Biochemist: The target is a DUF2789 domain-containing protein from Oceanospirillaceae: MLYYDTEMQQLFKQLGLNDDPDSIDDFIEQNKIYTHELHIADAPCWSKSQSDFLRESIYYDSKWSDSIDELDIILRN

The starting nanobody, numbered sequentially, is: QVQLVQSGGGLVQAGGSLRLSCAASVRDFSLYTMGWYRQAPGKQRELVADIYVGGRTDYADSGKGRFTISRDNAKNTVYLQMNRLKPEDTAVYYCHAGNGFSEEDEAWGQGTQVTVSS

The two are predicted to dock like this:
């Protein structure tokens, strides 16, 4: 995915990551998930605060949950 | 309910410094984006600085290079260090908290006056 919408960029910013498209591409390439059963929040790329944020966001079905679902798909392709 | 209590404002000469503090009554403070906003008389409230999960910061141009936002997750507190203050920095400063999970997780502090005299 070469272009990222505003919500995906906002998710990266919220997680404290660089949110320009090239940085998002680099993050995705460096952190692909190959383990089928691994929850996205449990991936080794996250700090504890980032993991907890992702887990709580999914649990509450927050405004972030659609973007997290998209990221999950992208990280596993 | 998220409650934010601010301290640290006041009157200062131009060129001086102040540190604002904002203590939050929340569970999981580290998951909140914290921010500082300000509002001068007759103007709209404007962003000054944000600090995100994991500690990344963003600054509005008006304070960039002079203002520093920081957080202490152990004390549930966010700070704004303001250096080389100018009369144009005179405003009521507001602490803000949010995480995007629900409307109940968003709150504003009571505001503190910062007055910079020349």
């Amino acid at each position: 995915m070469l272009y990222y919408d505003t919500e995906m960029q906002q998710l990266f910013k919220q997680l404290g990551l660089n949110d320009d498209p090239d940085s998002i591409d680099d993050f995705i390439e460096q952190n692909k998930i190959y383990t089928h059963e691994l929850h996205i929040a449990d991936a080794p790329c996250w700090s504890k605060s980032q993991s907890d944020f992702l887990r709580e966001s999914i649990y509450y079905d927050s405004k972030w949950s659609d973007s997290i679902d998209e990221l999950d798909i992208i990280l596993r392709n | 309910q998220v409650q934010l209590v601010q301290s640290g404002g006041g009157l200062v000469q131009a060129g001086g410094s102040l540190r604002l503090s904002c203590a939050a009554s929340v569970r999981d403070f580290s998951l909140y984006t914290m921010g500082w906003y300000r509002q001068a008389p007759g103007k709209q409230r404007e962003l000054v600085a944000d600090i995100y999960v994991g500690g990344r910061t963003d600054y509005a141009d008006s304070g960039k290079g002079r203002f520093t936002i920081s957080r202490d997750n152990a004390k549930n507190t966010v700070y704004l260090q303001m250096n080389r203050l100018k009369p144009e920095d005179t405003a009521v400063y507001y602490c803000h908290a949010g995480n995007g999970f629900s409307e109940e997780d968003e709150a504003w502090g009571q505001g503190t006056q910062v007055t910079v005299s020349s």

Structural biologist: All structures and binding outcomes here are a model's predictions, not measurements.

Biochemist: What does p.Ser30Lys/p.Leu31Ser/p.Tyr52Leu/p.Asp58Trp do to the starting template?

Structural biologist: Predicted affinity falls. In the template's CDR1, Ser30 grazes target Ser49, and Leu31 rests on target Asp52, Phe53 and Glu56. In CDR2, Tyr52 lies against target Lys13, which forms a salt bridge with binder Asp58. The variant has no reliable placement, perhaps because it gives up both nonpolar surface and a charge pair.

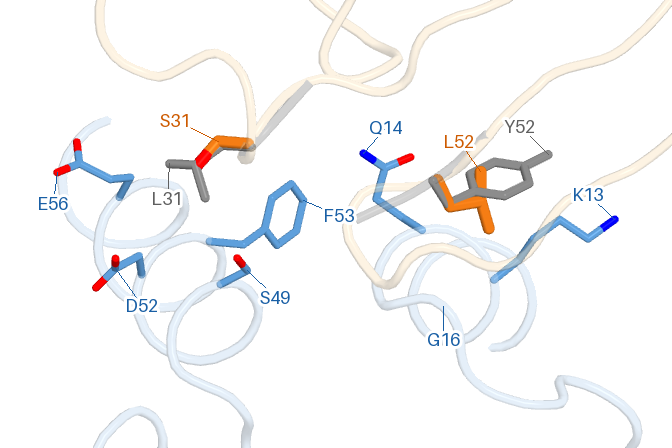
Replacements p.Leu31Ser/p.Tyr52Leu overlaid on the template's pose near target Lys13 and Phe53, with old side chains gray, new ones orange and target residues blue. Throughout, dashed lines are the polar contacts of just the one model drawn; the text goes by what most predictions agree on, which may be fewer bonds.

Biochemist: And p.Arg27His/p.Phe101Tyr?

Structural biologist: This is expected to be a much weaker binder. Binder Arg27 has no lasting contact, whereas Phe101 in CDR3 nestles against target Phe53, Glu56, Ser57, Ser62 and Trp64. An added hydroxyl may suit that partly aromatic patch poorly, but the model cannot place the variant with confidence.

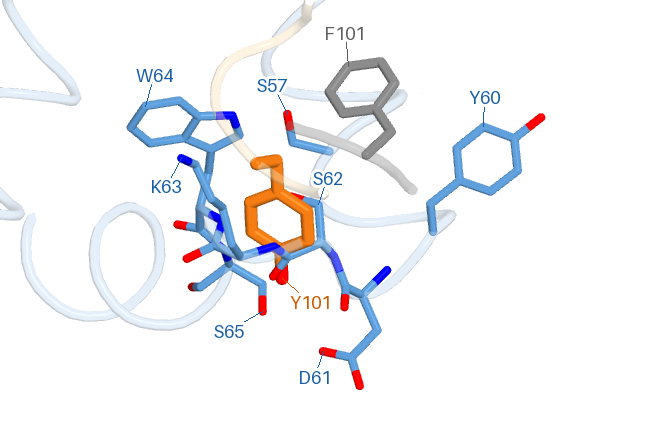
Replacement p.Phe101Tyr on the template's pose, near target Ser57, Tyr60 and Trp64.

Biochemist: What about p.Thr33His/p.Tyr52Glu/p.Val53Leu/p.Phe101Lys?

Structural biologist: Predicted affinity drops sharply. The template's Thr33 hydrogen-bonds to target Gln14. Its Val53 makes a backbone-to-backbone hydrogen bond with that same residue and packs against target Ser49, Gln50 and Phe53. The variant alters both and swaps aromatic rings for charges, so its uncertain pose has several possible causes.

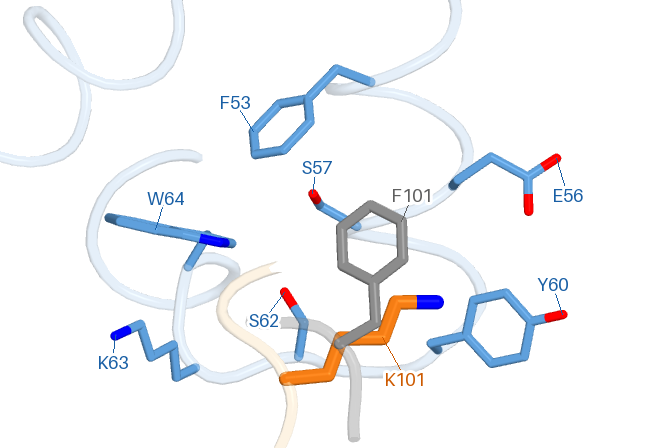
Replacement p.Phe101Lys on the template's pose, beside target Phe53, Glu56 and Trp64.

Biochemist: How does p.Leu31Ala/p.Arg56Leu fare?

Structural biologist: It is far less likely to bind, by the model, and finds no dependable pose. Alanine probably cannot cover target Phe53 as Leu31 does. Binder Arg56 lies on target Gly16 and hydrogen-bonds to the backbone of target Leu17, which a leucine side chain cannot do. Either loss could contribute.

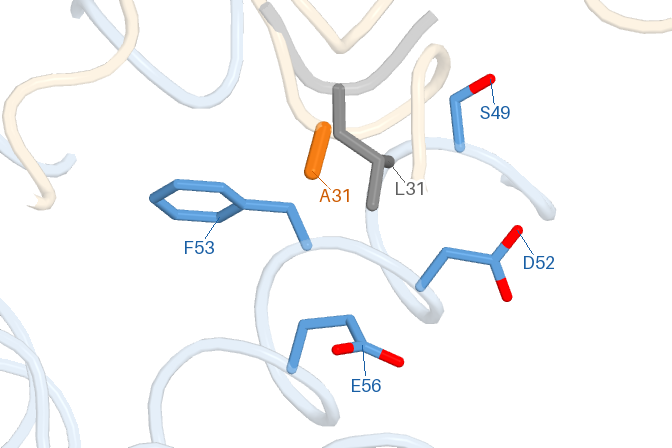
Replacement p.Leu31Ala with target Asp52, Phe53 and Glu56.

Biochemist: What happens with p.Asp58Asn/p.Phe101Trp?

Structural biologist: Predicted affinity is much lower. Asparagine lacks the charge that pairs with target Lys13, and tryptophan may be too bulky for the space by target Phe53 and Trp64. Both are inferences, since the complex is unresolved.

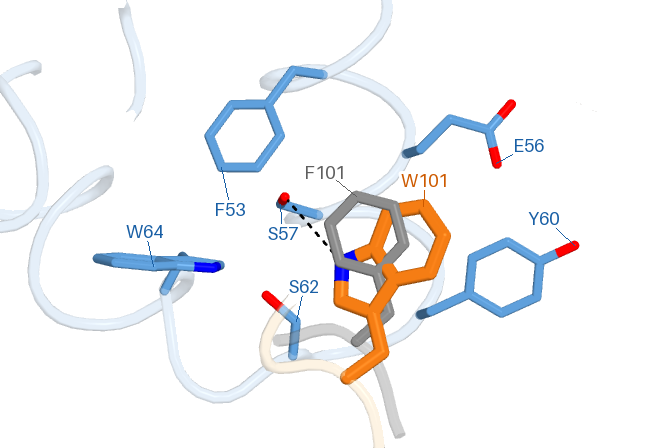
Replacement p.Phe101Trp among target Phe53, Tyr60 and Trp64.

Biochemist: And p.Arg27Tyr/p.Leu31Asn/p.Thr33Ser/p.Val53Ile?

Structural biologist: Predicted affinity decreases, and the pose is uncertain. Serine keeps a hydroxyl that could reach target Gln14, but Asn31 is polar and Ile53 larger where the template's side chains meet target Phe53. Their effects cannot be separated.

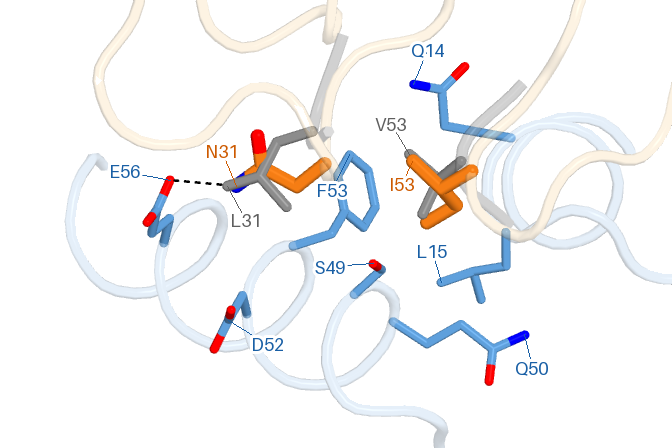
Replacements p.Val53Ile/p.Leu31Asn near target Gln50, Asp52 and Phe53.

Biochemist: What of p.Leu31Pro/p.Phe101Lys?

Structural biologist: The model makes it far less likely to bind, with no settled placement. Both original side chains pack against target Phe53 and Glu56. Proline may distort CDR1, and lysine may be a poor substitute for a nonpolar ring despite the nearby glutamate.

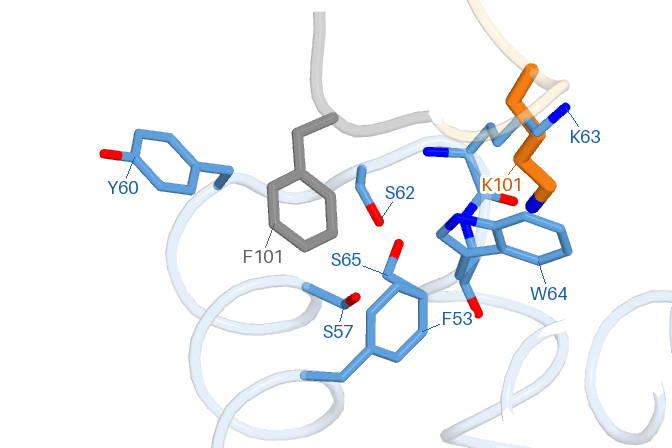
Replacement p.Phe101Lys on the template's pose, near target Phe53, Ser62 and Trp64.

Biochemist: What does p.Val53Ala do alone?

Structural biologist: Predicted affinity falls steeply, and the model loses confidence in the pose. Alanine could still make the backbone bond to target Gln14, so the likely loss is valine's pair of methyl groups, which fill the space by target Ser49, Gln50 and Phe53.

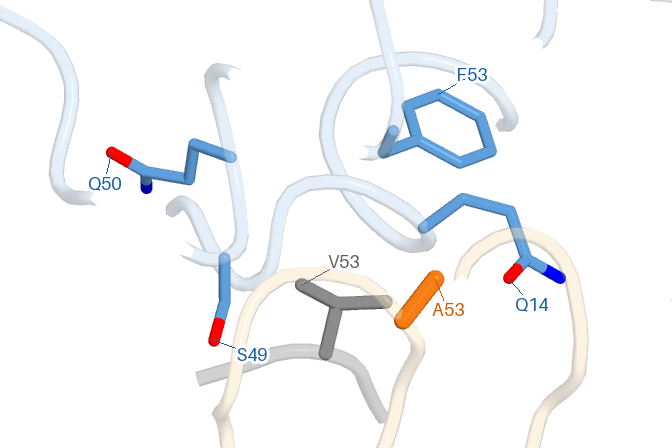
Replacement p.Val53Ala with target Gln14, Ser49, Gln50 and Phe53.

Biochemist: How about p.Thr33Val/p.Gly98Tyr?

Structural biologist: Predicted affinity rises greatly, and this becomes the template. Val33 packs against target Gln14 in place of threonine's hydrogen bond. In CDR3, where Gly98 has no consistent contact, Tyr98 lies against Gln14, makes a backbone hydrogen bond to it and also hydrogen-bonds to target Lys63. Tyrosine offers both a broad face and a polar tip, though the gain belongs to the pair of replacements.

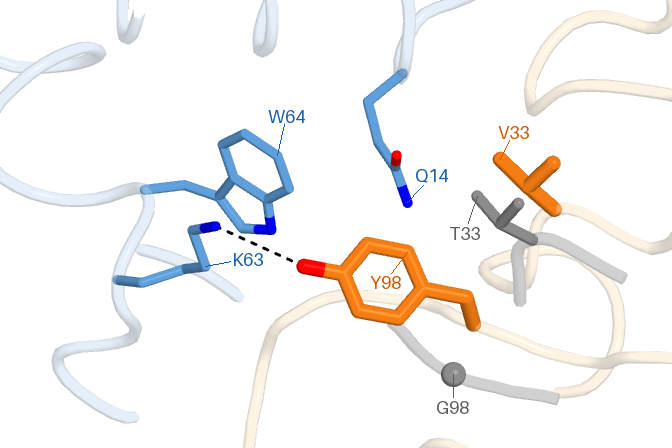
Replacements p.Gly98Tyr/p.Thr33Val with target Gln14, Lys63 and Trp64.

Biochemist: On that template, what does p.Val53Ala/p.Arg56Gly give?

Structural biologist: A much weaker binder is expected, with no trustworthy pose. Binder Val53 now also touches target Leu15, and Arg56 adds a hydrogen bond to target Asn18. Both side chains are cut back, although the valine's loss could be enough, judging from its earlier replacement.

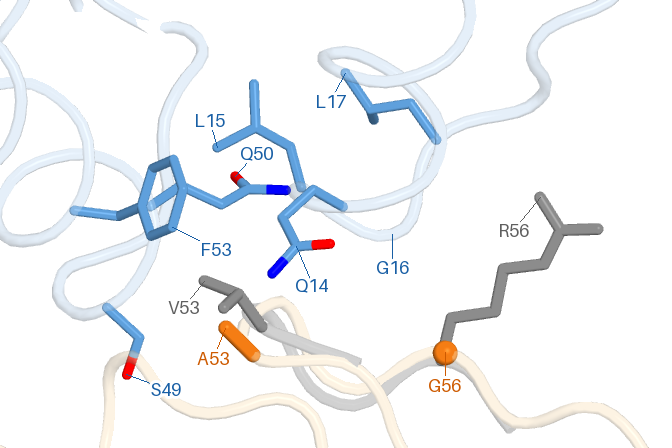
Replacements p.Val53Ala/p.Arg56Gly on the template's pose, near target Leu15, Gly16 and Phe53.

Biochemist: And p.Tyr52Phe?

Structural biologist: Predicted affinity is about the same, so the template keeps tyrosine. Either ring lies against target Lys13, Gln14 and Gly16, which suggests the hydroxyl adds little.

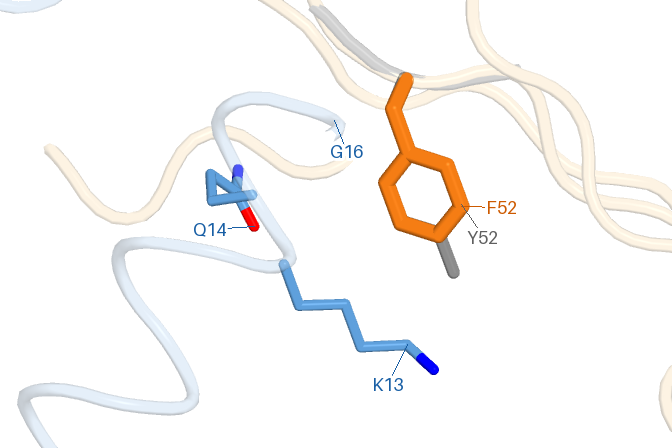
Replacement p.Tyr52Phe against target Lys13, Gln14 and Gly16.

Biochemist: What about p.Gly54Ala/p.Gly100Arg?

Structural biologist: Predicted affinity decreases sharply. Binder Gly54 brushes target Leu15, Ser47, Ser49 and Gln50, while Gly100 skims target Ser62, Lys63 and Trp64. Added side chains may crowd these close approaches or strain the loops, but no clear pose emerges to show which.

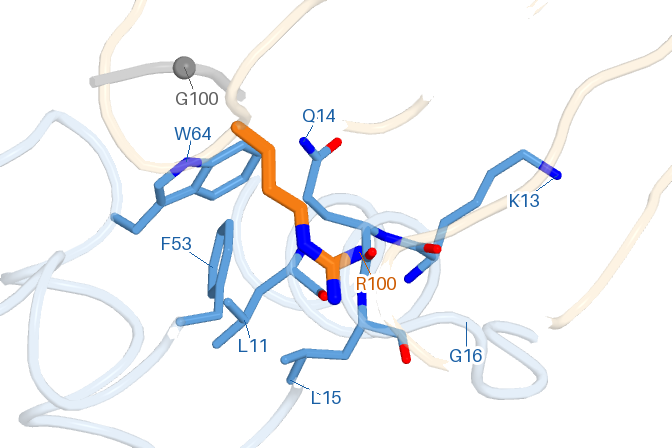
Replacement p.Gly100Arg on the template's pose, near target Gln14, Phe53 and Trp64.

Biochemist: How does p.Val53Ala alone fare with Tyr98 present?

Structural biologist: Predicted affinity is again far lower. Ala53 only grazes target Gln14 and Ser49, losing the backbone hydrogen bond and the packing against target Leu15, Gln50 and Phe53. Valine's side chain apparently holds the backbone where it can bond.

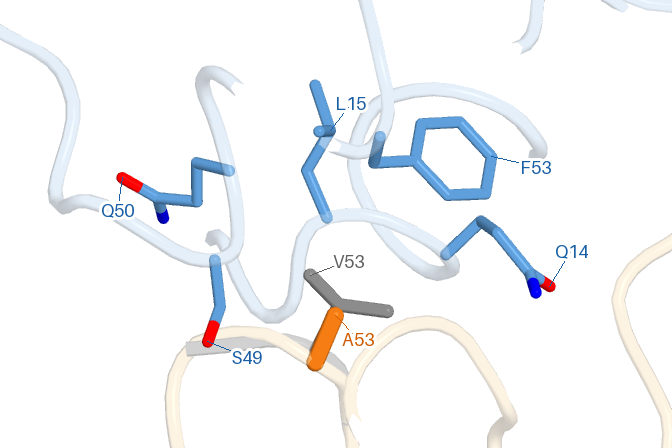
Replacement p.Val53Ala beside target Gln14, Leu15 and Phe53.

Biochemist: And p.Ser30Gly/p.Gly54Tyr/p.Gly100Ser/p.Phe101Glu?

Structural biologist: Binding is far less likely, by the model, and the placement is unreliable. Both closely approaching glycines gain side chains, and Ser30's light touch on target Ser49 may go. Glu101 would also bring negative charge toward target Glu56 in place of a nonpolar ring.

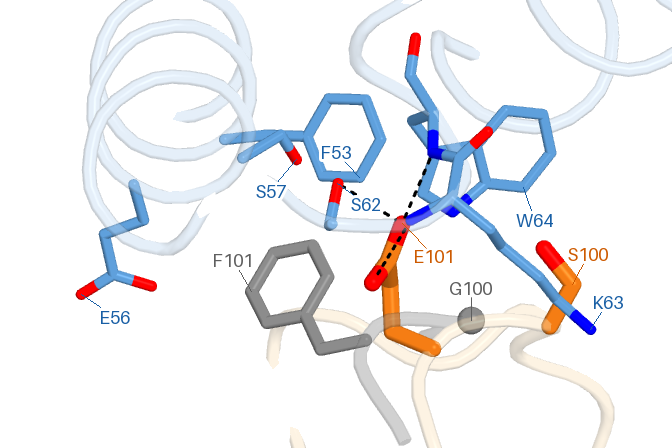
Replacements p.Phe101Glu/p.Gly100Ser near target Glu56, Lys63 and Trp64.

Biochemist: What does p.Val33Phe/p.Gly54Thr do?

Structural biologist: Predicted affinity falls a long way. Phenylalanine may overfill valine's spot against target Gln14, and branched threonine may not fit by target Leu15 and Gln50. Without a credible pose, crowding remains a guess.

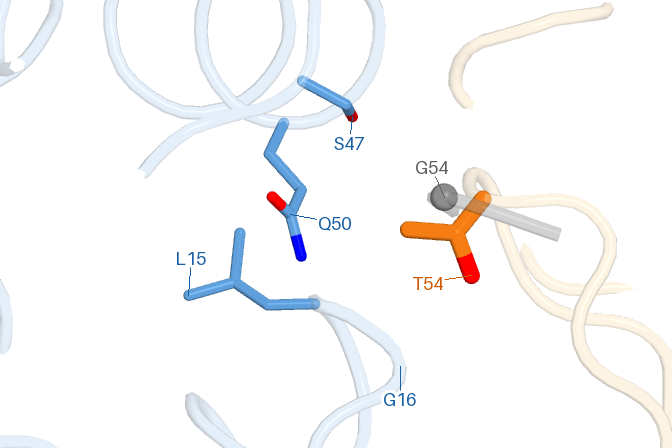
Replacement p.Gly54Thr near target Leu15, Ser47 and Gln50.

Biochemist: What about p.Arg27Phe/p.Leu31Gln/p.Val33Ala/p.Gly100Asn?

Structural biologist: It is expected to be a far weaker binder, and the model cannot settle its position. Binder Arg27 only brushes target Tyr60. Likelier causes are a polar Gln31 by target Phe53, less packing from Ala33 on target Gln14, or the lost glycine beside target Trp64.

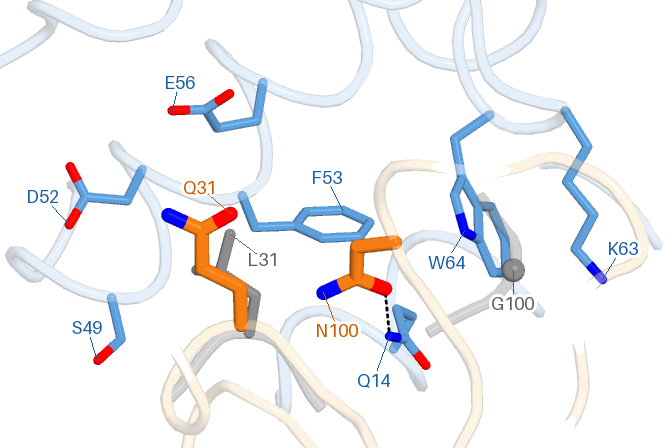
Replacements p.Leu31Gln/p.Gly100Asn near target Phe53, Lys63 and Trp64.

Biochemist: And p.Val33Ser?

Structural biologist: Predicted affinity hardly moves, and valine stays. Ser33 trades packing on target Gln14 for a hydrogen bond. Binder Tyr98 gains contact with target Trp64, and binder Asp28 no longer sits near the like-charged target Glu56. Since a small polar residue serves equally here, Tyr98 probably supplies most of the earlier gain.

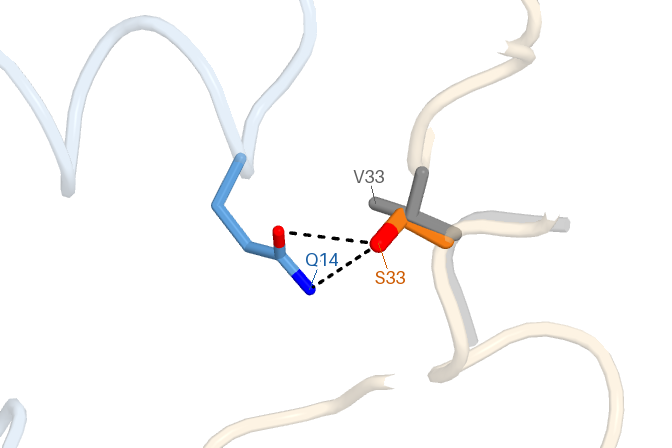
Replacement p.Val33Ser beside target Gln14.

Biochemist: What happens with p.Phe101Ile?

Structural biologist: Predicted affinity increases, making this the template. Ile101 keeps the contacts with target Phe53, Glu56, Ser57 and Ser62, and meets Tyr60 instead of Trp64. The patch evidently does not need a ring, and a compact, branched, nonpolar side chain may fit it better.

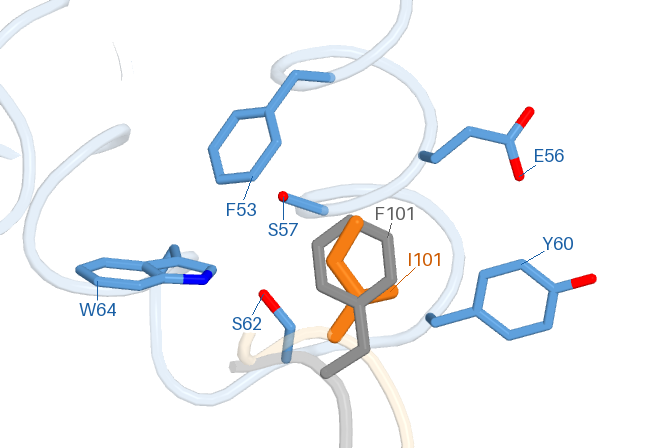
Replacement p.Phe101Ile among target Phe53, Tyr60 and Trp64.

Biochemist: How does p.Arg27His/p.Tyr52Phe/p.Arg56Ala/p.Asp58Glu fare?

Structural biologist: Predicted affinity is higher, and all these replacements carry forward. Binder Asp58 only grazes target Lys13 in this template, whereas the longer Glu58 forms a salt bridge. Phe52 keeps tyrosine's contacts, Ala56 rests on target Gly16 as arginine does, and position 27 has no stable contact either way. Binder Val53 loses its touch on target Leu15. The salt bridge is a plausible cause, but it is not isolated.

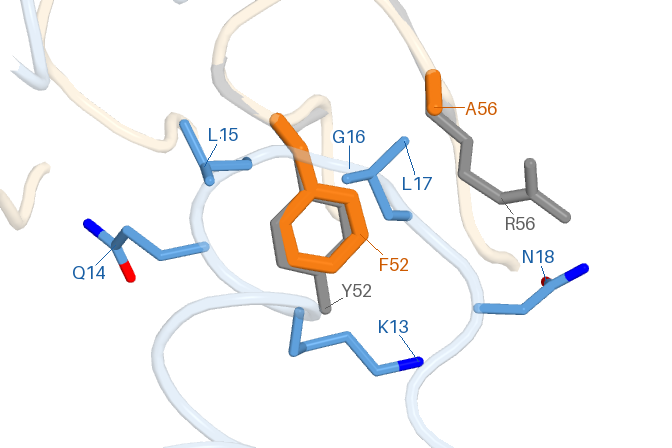
Replacements p.Tyr52Phe/p.Arg56Ala near target Lys13, Gln14 and Gly16.

Biochemist: Which design is best overall?

Structural biologist: That last variant, with a confidently modelled interface and far higher predicted affinity than the start: QVQLVQSGGGLVQAGGSLRLSCAASVHDFSLYVMGWYRQAPGKQRELVADIFVGGATEYADSGKGRFTISRDNAKNTVYLQMNRLKPEDTAVYYCHAYNGISEEDEAWGQGTQVTVSS

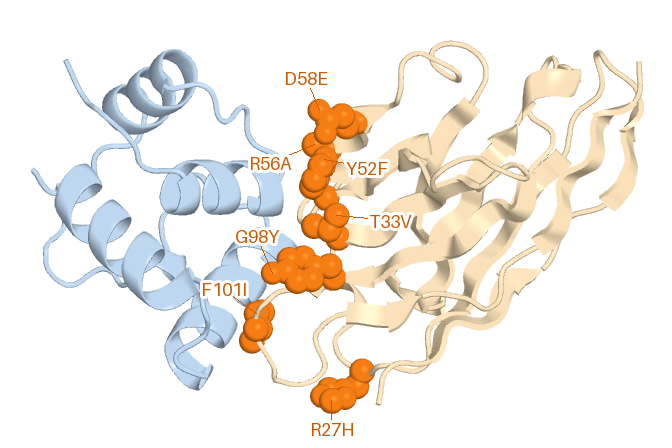
The whole final complex, with the target pale blue, the binder pale orange and side chains that differ from the start as orange spheres.

Biochemist: So what does this target want from a binder?

Structural biologist: The predictions favor surrounding target Gln14 with binder Val53, Tyr98 and a small residue at 33, either valine or serine. Tyr98 also reaches target Lys63, while binder Asn99 makes a backbone hydrogen bond to target Trp64. Around target Phe53, they favor medium-sized nonpolar side chains: Leu31, Val53 and Ile101. Near target Lys13, they favor an aromatic ring at 52 and an acid at 58, with glutamate in the best design. Position 56 can do without arginine, and 27 contributes little contact.

The clearest thing to avoid is shrinking Val53. The predictions also disfavor polar or shortened residues at 31, charge or extra bulk at 101, a large ring at 33, and side chains at Gly54 or Gly100, though those warnings all rest on combined replacements.